The target was an M48 family peptidase from Chloroflexota: MDRTVLRSLVDCWAERLGATVRQVRVQRMRRKWASLSSKGTLTLAQDLLTLPQDLVEYAICHELLHQRFPDHSRGFQAMLSAWLPDWQARERRLMARMVS

The starting binder was an antibody Fv: VH: EVQLQQSGPELVKPGASVKISCKASGYTLTVYFMNWMKQSPEKSLEWIGEIYPYSGSTTDNQKFKAKATLTVDKSSSTAYMQLKSLTSEDSAVYYCARGSRFYWGQGTSVTVSS VL: DIVLTQSPASLAVSLGQRATISCRASESLKGPLINRLQWYQQKPGQPPKVLIYAAKKLKSGVPARFSGSGSGTDFSLNIHPVEEDDIAMYFCQQGVTPRPTFGGGTKLEIK

This is the structural model for those sequences.
């Protein structure tokens, strides 16, 4: 996908989850697909541009929910299940691409 | 600018089907859910369901599951809602709306008369 | 489903005065990130238009005389000063789950 589509996905999911995103940056990242700063900067791995859209959606949702849920508590998982019912399958597919 | 252009008014007999269109422009169709709402006279708005144009996947309000079928044609940037087995209770204005319902189509009036 | 109860059903207010519309939810609208409440204005023959989202945030282009307040289950839309252009129906909407529901509406008139 191109960068315009990626930024639209961020806008869509921020709207859908009610998250605050002040900046979006796309850059090379060694260990993560995404990160979110306390100031609302969402940093996305350039390699996300090579993934199927549903995996990119998961990466974005996961990081946006960390604004409220710093860990992977039952609250974090309940919210993912409500808004991305198949998130566990997506997580498994994405994790398989992080590590050989 | 974001625009959702719906098809025109429908006057139909009981038992018929109608297919309402919602043509989207001004944004990337595949990344935003498309919602459908019903507004009956003197009633609140009711959510019928949503479709994700990227996958064609839907989430339906169980109340409307037998009544409404949501589809999308990505090549024409158009979402569709088909209403079947129409009765007078289906007479309403139907809206499409993008995402969290910040942008709405102009509405499509459906009148079912005997 | 989360039921939203608006009051009053109809409201007549003099120009320049304050209109207050209430929306009460059957369950908390406190989502993980924000209060999941939106306010809409609907004029005859037109689709609803978003005024307020996240209970209190003003949508871009909406005049500052509109404001939202409340949290949890009790929310209000305030219009001050009321202008003739504000004659419309007003609805609240919750989105705390992927299945939104709407309030029954409040009709605002100028007396």

The site centred on a target helix carrying S8, C12, E15 and R16, the loop after it at G18 and A19, and nearby helical surfaces around Q53, R68 and W83. The heavy chain lay mostly along the first helix, while the light chain covered the loop and reached R68 and W83.

All structures and binding effects described here were inferred by computation, and none was measured. Numbering is sequential along each chain rather than by an antibody scheme, and residues without a heavy-chain or light-chain label belong to the target.

Round 1 made the heavy-chain change Y52N in CDR-H2, where the tyrosine had hydrogen-bonded to Q53 and E57 and rested against E57. The model expected binding to rise, and the variant became the running best. The asparagine only grazed E57, while light-chain P32 gained contact with R68. These contacts did not readily explain why giving up two hydrogen bonds helped.

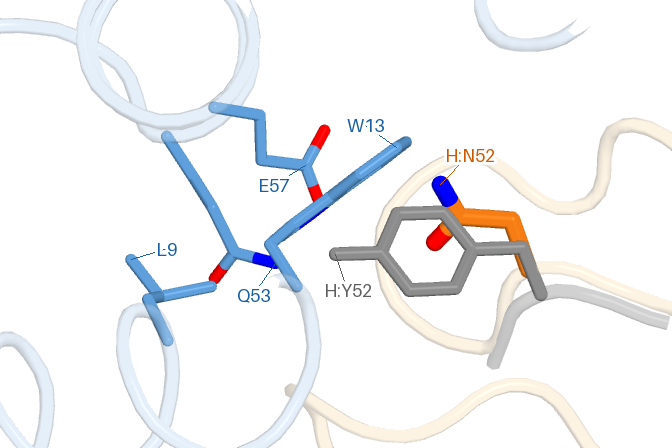
Heavy-chain Y52N is shown near Q53 and E57, with the old side chain gray, the new one orange and target residues blue. Each close-up shows one of several predicted models, with close polar atoms joined by dashes; some don't hold up in repeat predictions, and the text doesn't count them.

Round 2 combined heavy-chain V31Y in CDR-H1, where valine lay against S8, L9 and C12, with light-chain P32V in CDR-L1, where proline touched R68 and F69. The pair was predicted to bind less tightly and was dropped. The new valine bonded to the backbone of L17 and G18, but the tyrosine touched only V5, and heavy-chain S100 lost its backbone hydrogen bond to E15. Losses along the helix may have outweighed gains at the loop.

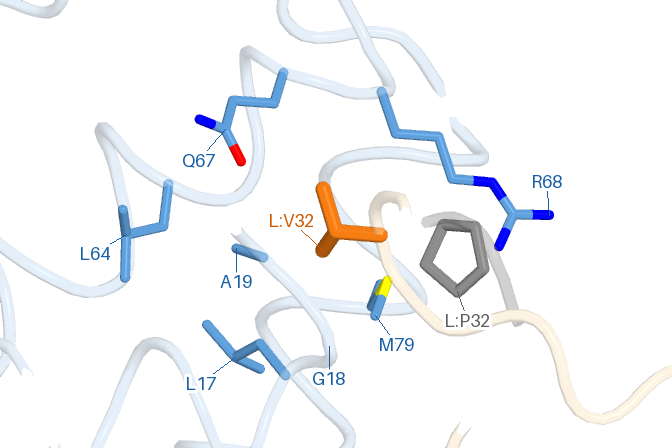
Light-chain P32V is shown among L17, G18, Q67 and R68.

Round 3 introduced heavy-chain N52D, R98Q and S100T. The asparagine had grazed E57; in CDR-H3, the arginine had grazed E15 and the serine had hydrogen-bonded to it. The three changes made for a far worse predicted binder and were discarded. No reliable pose emerged. Adding an acid near E57 and removing a base near E15 could both have been unfavorable on this acidic surface, though neither was tested alone.

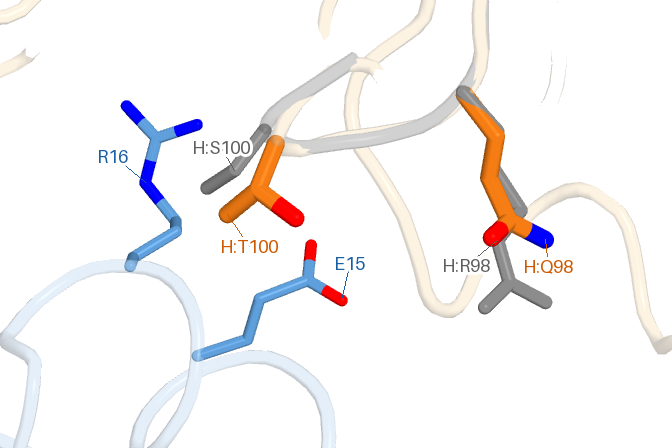
Heavy-chain S100T and R98Q are laid onto the earlier pose beside E15 and R16.

Round 4 tested light-chain P98N in CDR-L3, replacing a proline that sat against A82 and W83. With asparagine in place, modelled binding was far weaker, so the proline stayed. The complex could not be placed with confidence. Proline probably supplied both a nonpolar face for the tryptophan and a restraint on the loop's shape.

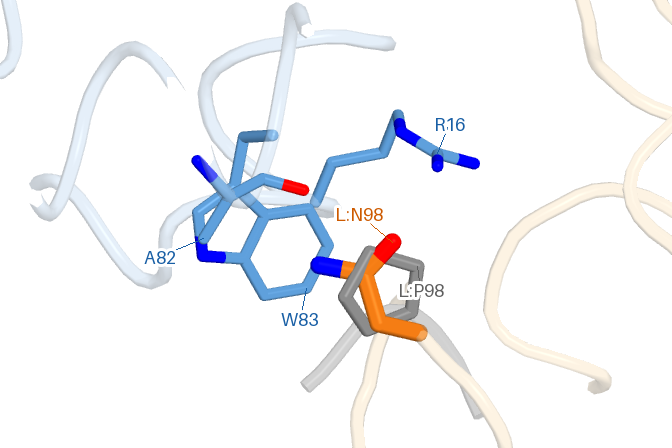
Light-chain P98N is laid onto the earlier pose near A82 and W83.

Round 5 paired heavy-chain F33Y, at a ring touching W13 and R16, with light-chain I34N, at a side chain touching G18. The pair pushed predicted binding upward and joined the running best. The tyrosine kept both contacts, the asparagine only brushed L17, and light-chain R36 exchanged a hydrogen bond to the L17 backbone for one to the E15 backbone. More polar side chains may have suited this surface, but their separate contributions were unresolved.

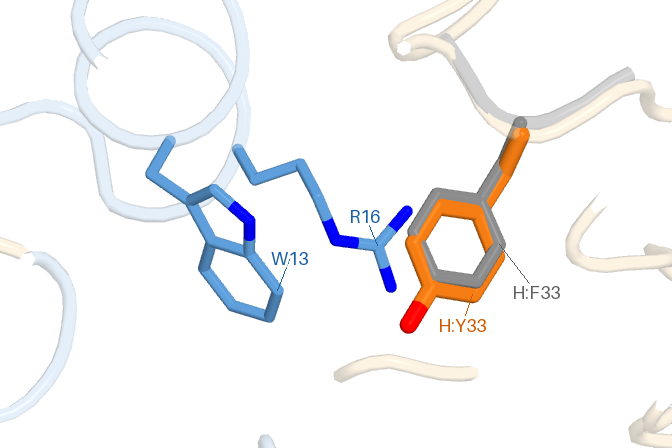
Heavy-chain F33Y is shown with W13 and R16.

Round 6 made heavy-chain F102R together with light-chain P32V and R36Q. The phenylalanine had leaned on E15, the proline had brushed R68, and the arginine had bonded to the E15 backbone. Computed binding rose, and all three changes were carried forward.

Heavy-chain R102 formed a salt bridge with E15, and light-chain Q36 bonded to the backbone of E15 and R16. Light-chain V32 made a backbone hydrogen bond with L17 and settled among L17, A19, L65, Q67 and R68. Unlike proline, valine has a backbone NH to donate, which plausibly helped CDR-L1 pair with the target loop. Charge pairing at E15 may also have contributed, although no single change could be credited.

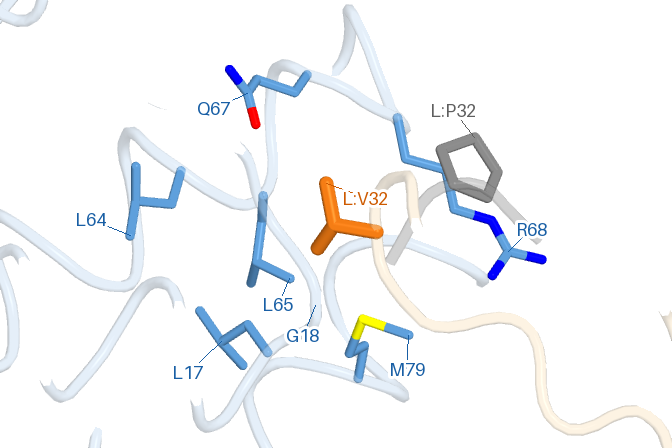
Light-chain P32V is shown with L17, G18, L65, Q67 and R68.

Round 7 tried heavy-chain V31P and E50D with light-chain V96D. The heavy-chain valine had touched S8, L9 and C12, the glutamate had formed a salt bridge with R16, and the light-chain valine had skimmed W83. The set left the binder holding less tightly in the model and was not kept. The salt bridge vanished, probably because aspartate is one carbon shorter, and the proline did not reach C12. Heavy-chain S100 also lost part of its hold on E15.

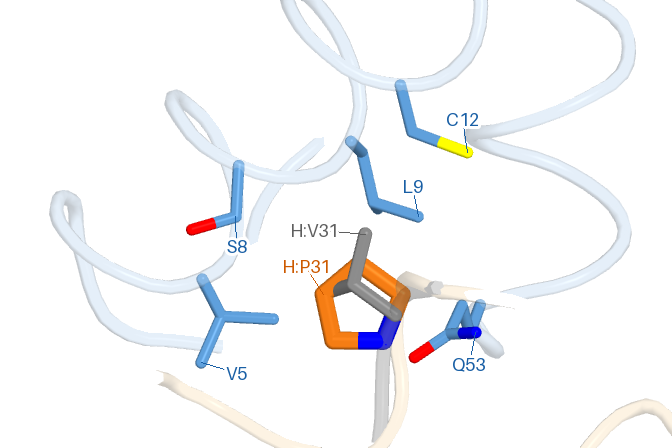
Heavy-chain V31P is shown beside S8, L9 and C12.

Round 8 brought in heavy-chain V31F and Y32W and light-chain T97I. The valine had covered S8, L9 and C12, the tyrosine had touched C12, and the threonine had skimmed W83. The result was an essentially unchanged predicted binder, and the running best stood. The phenylalanine spread to M1, V5 and Q53, while the tryptophan bonded to S8 and reached D11 and E15. The wider coverage brought no evident benefit.

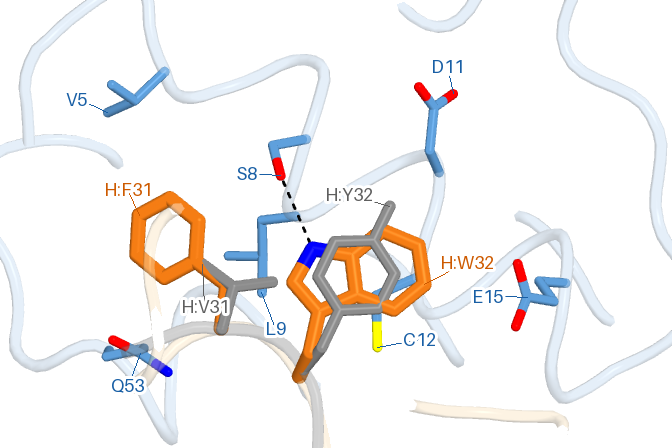
Heavy-chain V31F and Y32W are shown with V5, S8, L9, D11, C12 and E15.

Round 9 tested light-chain L33N, where leucine touched Q67 and shared a backbone hydrogen bond with G18. With this change in place, the binder was expected to bind about as well, and leucine was retained. Asparagine kept the backbone bond and added hydrogen bonds to Q67 and the T20 backbone. The cost of stripping water from an amide, along with contacts lost by its neighbours, may have cancelled the gain.

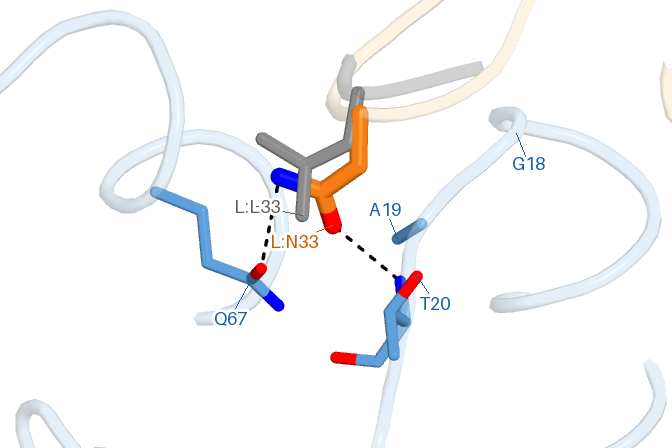
Light-chain L33N is shown with G18, A19, T20 and Q67.

Round 10 combined heavy-chain Y54S with light-chain V32I and N34D. The tyrosine had rested on Q53, the valine had lain between L17 and R68, and the asparagine had bonded to G18. Together they hardly moved predicted binding and were set aside. The serine nearly lost Q53, the isoleucine added L64 and M79, and the aspartate kept the backbone pairing with G18 but lost the other hydrogen bond. Small gains and losses may have balanced.

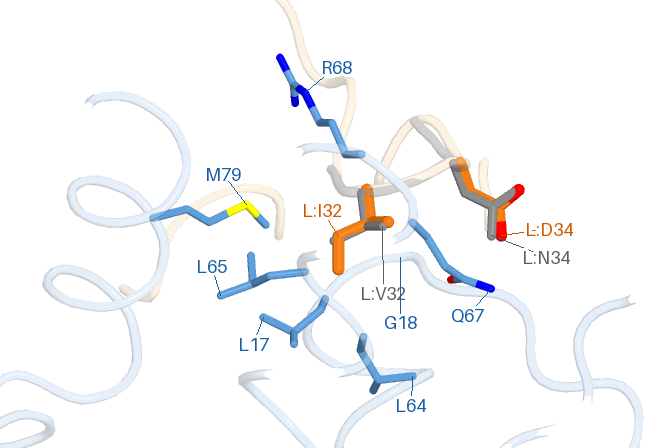
Light-chain V32I and N34D are shown with L17, G18, L64 and M79.

Round 11 made heavy-chain T28I, at a threonine that touched V5 and hydrogen-bonded to S8. The model expected binding to hold, and the change was not adopted. Isoleucine kept only the V5 contact, suggesting that the bond to S8 contributed little.

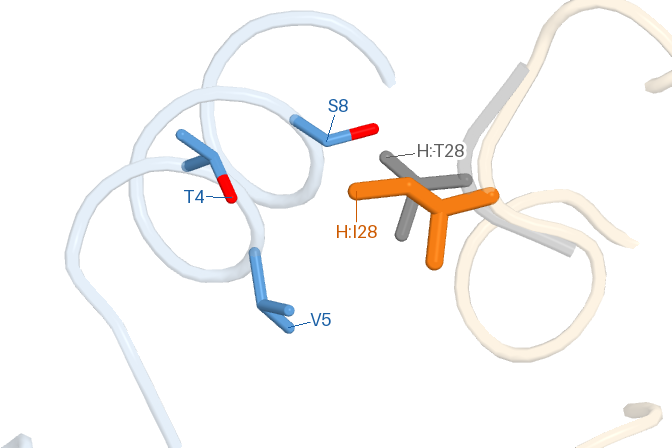
Heavy-chain T28I is shown near T4, V5 and S8.

Round 12 examined heavy-chain T30P, where the backbone bonded to Q53. Predicted binding was about as tight as before, and threonine stayed. The bond survived, presumably because it used the carbonyl oxygen, which proline also provides.

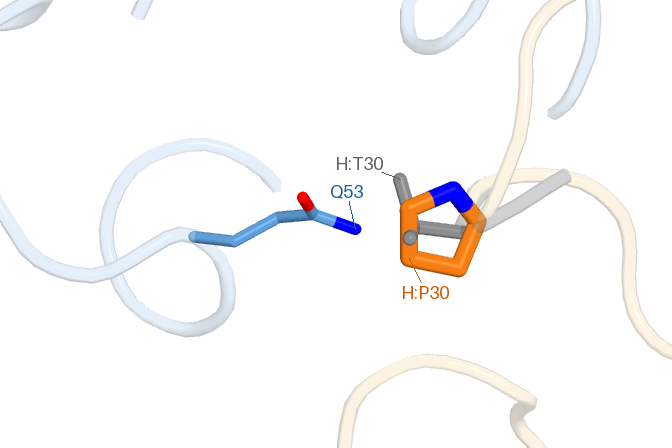
Heavy-chain T30P is shown beside Q53.

Round 13 joined heavy-chain Y33P to light-chain N34K and P100V. The tyrosine had lain against R16, the asparagine had bonded to G18, and the proline had made no lasting target contact. These changes made for a comparable binder in the model and were not carried forward. The new proline only grazed C12 and R16, the lysine preserved the backbone pairing with G18, and the valine stayed off the target. The ring contact with R16 appeared dispensable in this combination.

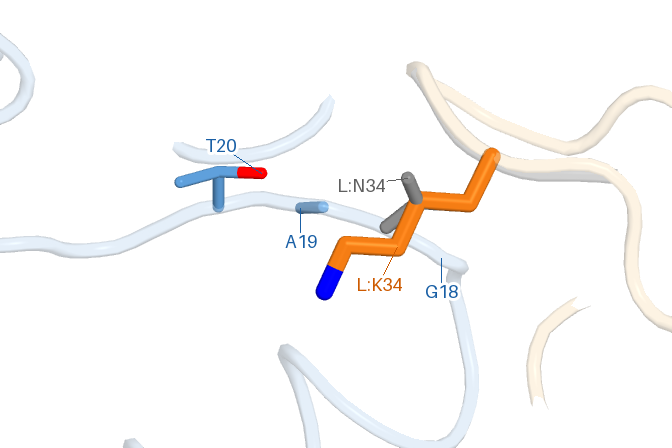
Light-chain N34K is shown with G18, A19 and T20.

Round 14 tested heavy-chain Y54F at the ring resting on Q53. With phenylalanine in place, expected binding was much the same, so the running best remained. The contact persisted, implying little role for the hydroxyl.

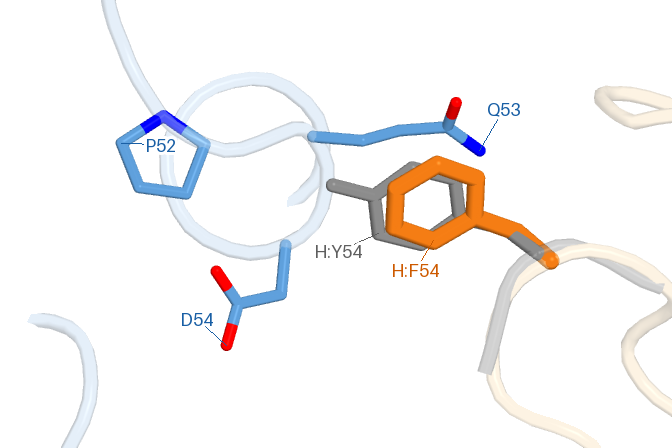
Heavy-chain Y54F is shown with P52, Q53 and D54.

Round 15 paired heavy-chain S100T with light-chain N34L, at residues hydrogen-bonded to E15 and G18 respectively. The pair left computed binding roughly level and was not kept. Threonine preserved the bonds to E15 and added contact with R16, while leucine kept the backbone pairing and reached T20. This tolerance suggested that the other two changes were the likelier cause of the fall in round 3, although the surrounding design had since changed.

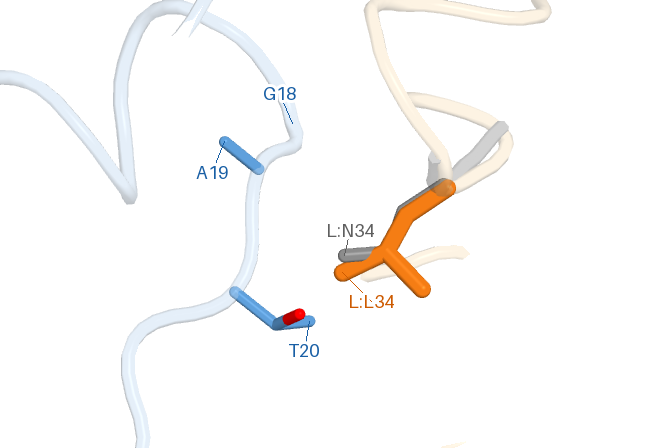
Light-chain N34L is shown with G18, A19 and T20.

Round 16 introduced heavy-chain Y54I, at the contact with Q53, and light-chain P98R, at the contact with A82 and W83. The model expected binding to fall, and both were dropped. The binder took a different pose, with the arginine against R31, K32 and W33 and salt-bridged to D47, and the isoleucine on V99. As in round 4, losing the proline may have unsettled the original arrangement.

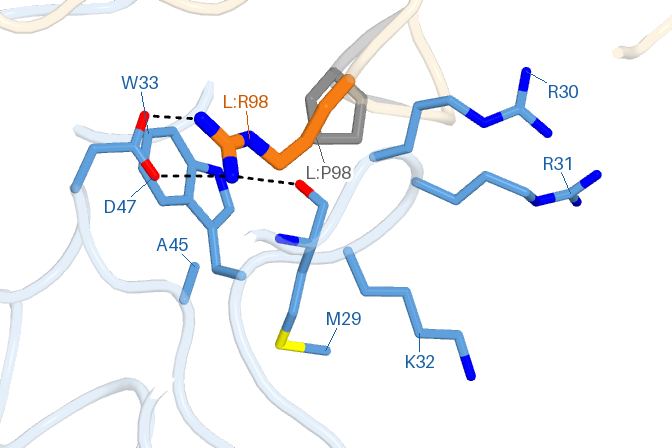
Light-chain P98R is shown near R31, K32, W33 and D47, with the old binder laid onto the new pose.

Round 17 made light-chain T97Y, where threonine had skimmed W83. The variant was predicted to bind about as tightly and was not adopted. The tyrosine rested on A82, apparently too peripheral a contact to matter.

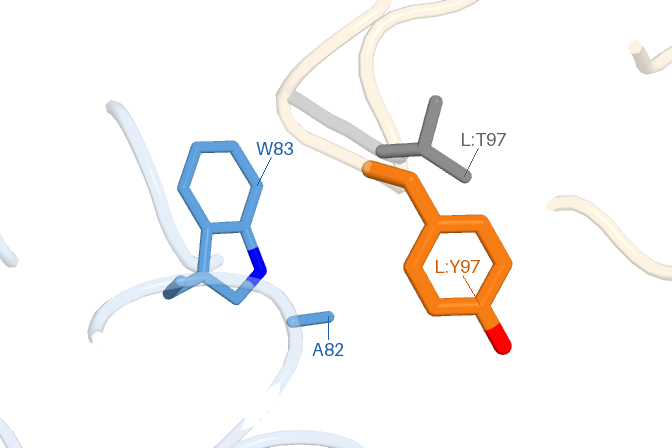
Light-chain T97Y is shown with A82 and W83.

Round 18 combined heavy-chain Y32E, at the ring on C12, with light-chain G95K, at a glycine lightly touching R16 and W83. The pair made for a worse predicted binder and was discarded. The lysine formed a salt bridge with E15, but the glutamate nearly lost C12, and heavy-chain S100 lost its backbone bond and close fit to E15. The new charge pair probably failed to repay that disruption.

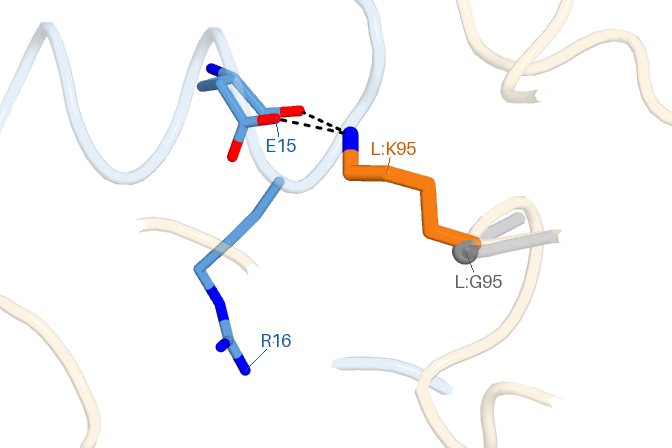
Light-chain G95K is shown with E15 and R16.

The best design overall came from round 6 and carried heavy-chain F33Y, Y52N and F102R with light-chain P32V, I34N and R36Q. It was predicted to bind far better than the starting design, with a confidently modelled interface.

Its sequence was: VH: EVQLQQSGPELVKPGASVKISCKASGYTLTVYYMNWMKQSPEKSLEWIGEINPYSGSTTDNQKFKAKATLTVDKSSSTAYMQLKSLTSEDSAVYYCARGSRRYWGQGTSVTVSS VL: DIVLTQSPASLAVSLGQRATISCRASESLKGVLNNQLQWYQQKPGQPPKVLIYAAKKLKSGVPARFSGSGSGTDFSLNIHPVEEDDIAMYFCQQGVTPRPTFGGGTKLEIK

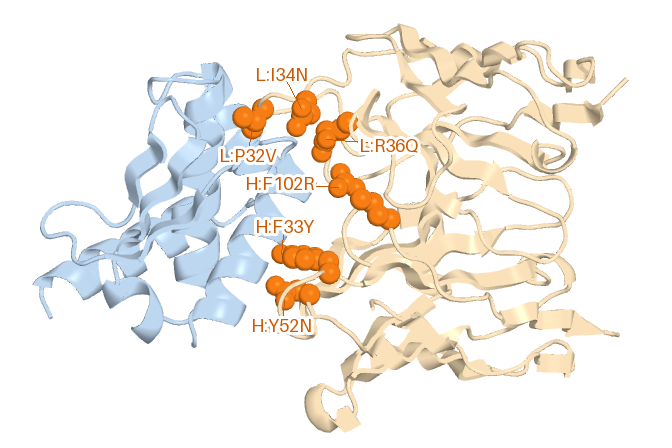
The final complex is shown with the target pale blue, the binder pale orange and side chains that differ from the start as orange spheres.

Along the target helix, the predictions favored complementary charges: heavy-chain R102 facing E15, and the full reach of heavy-chain E50 toward R16. These were supported by a small hydroxyl side chain at heavy-chain 100, valine or phenylalanine at heavy-chain 31, and an aromatic ring over C12 at heavy-chain 32. Asparagine was preferred to tyrosine at heavy-chain 52, the only improvement isolated as a single change.

At L17 and G18, the predictions favored backbone pairing with CDR-L1, with a branched nonpolar side chain at light-chain 32 and glutamine at light-chain 36. Once that pairing was present, light-chain 34 accepted acidic, basic and nonpolar residues. Heavy-chain 28, 30 and 54 and light-chain 97 also tolerated changes, but without predicted gain.

The predictions argued most clearly against replacing light-chain P98 beside A82 and W83. They also disfavored combinations that added negative charge near E15 and E57, shortened heavy-chain E50, or loosened the hold of heavy-chain S100 on E15.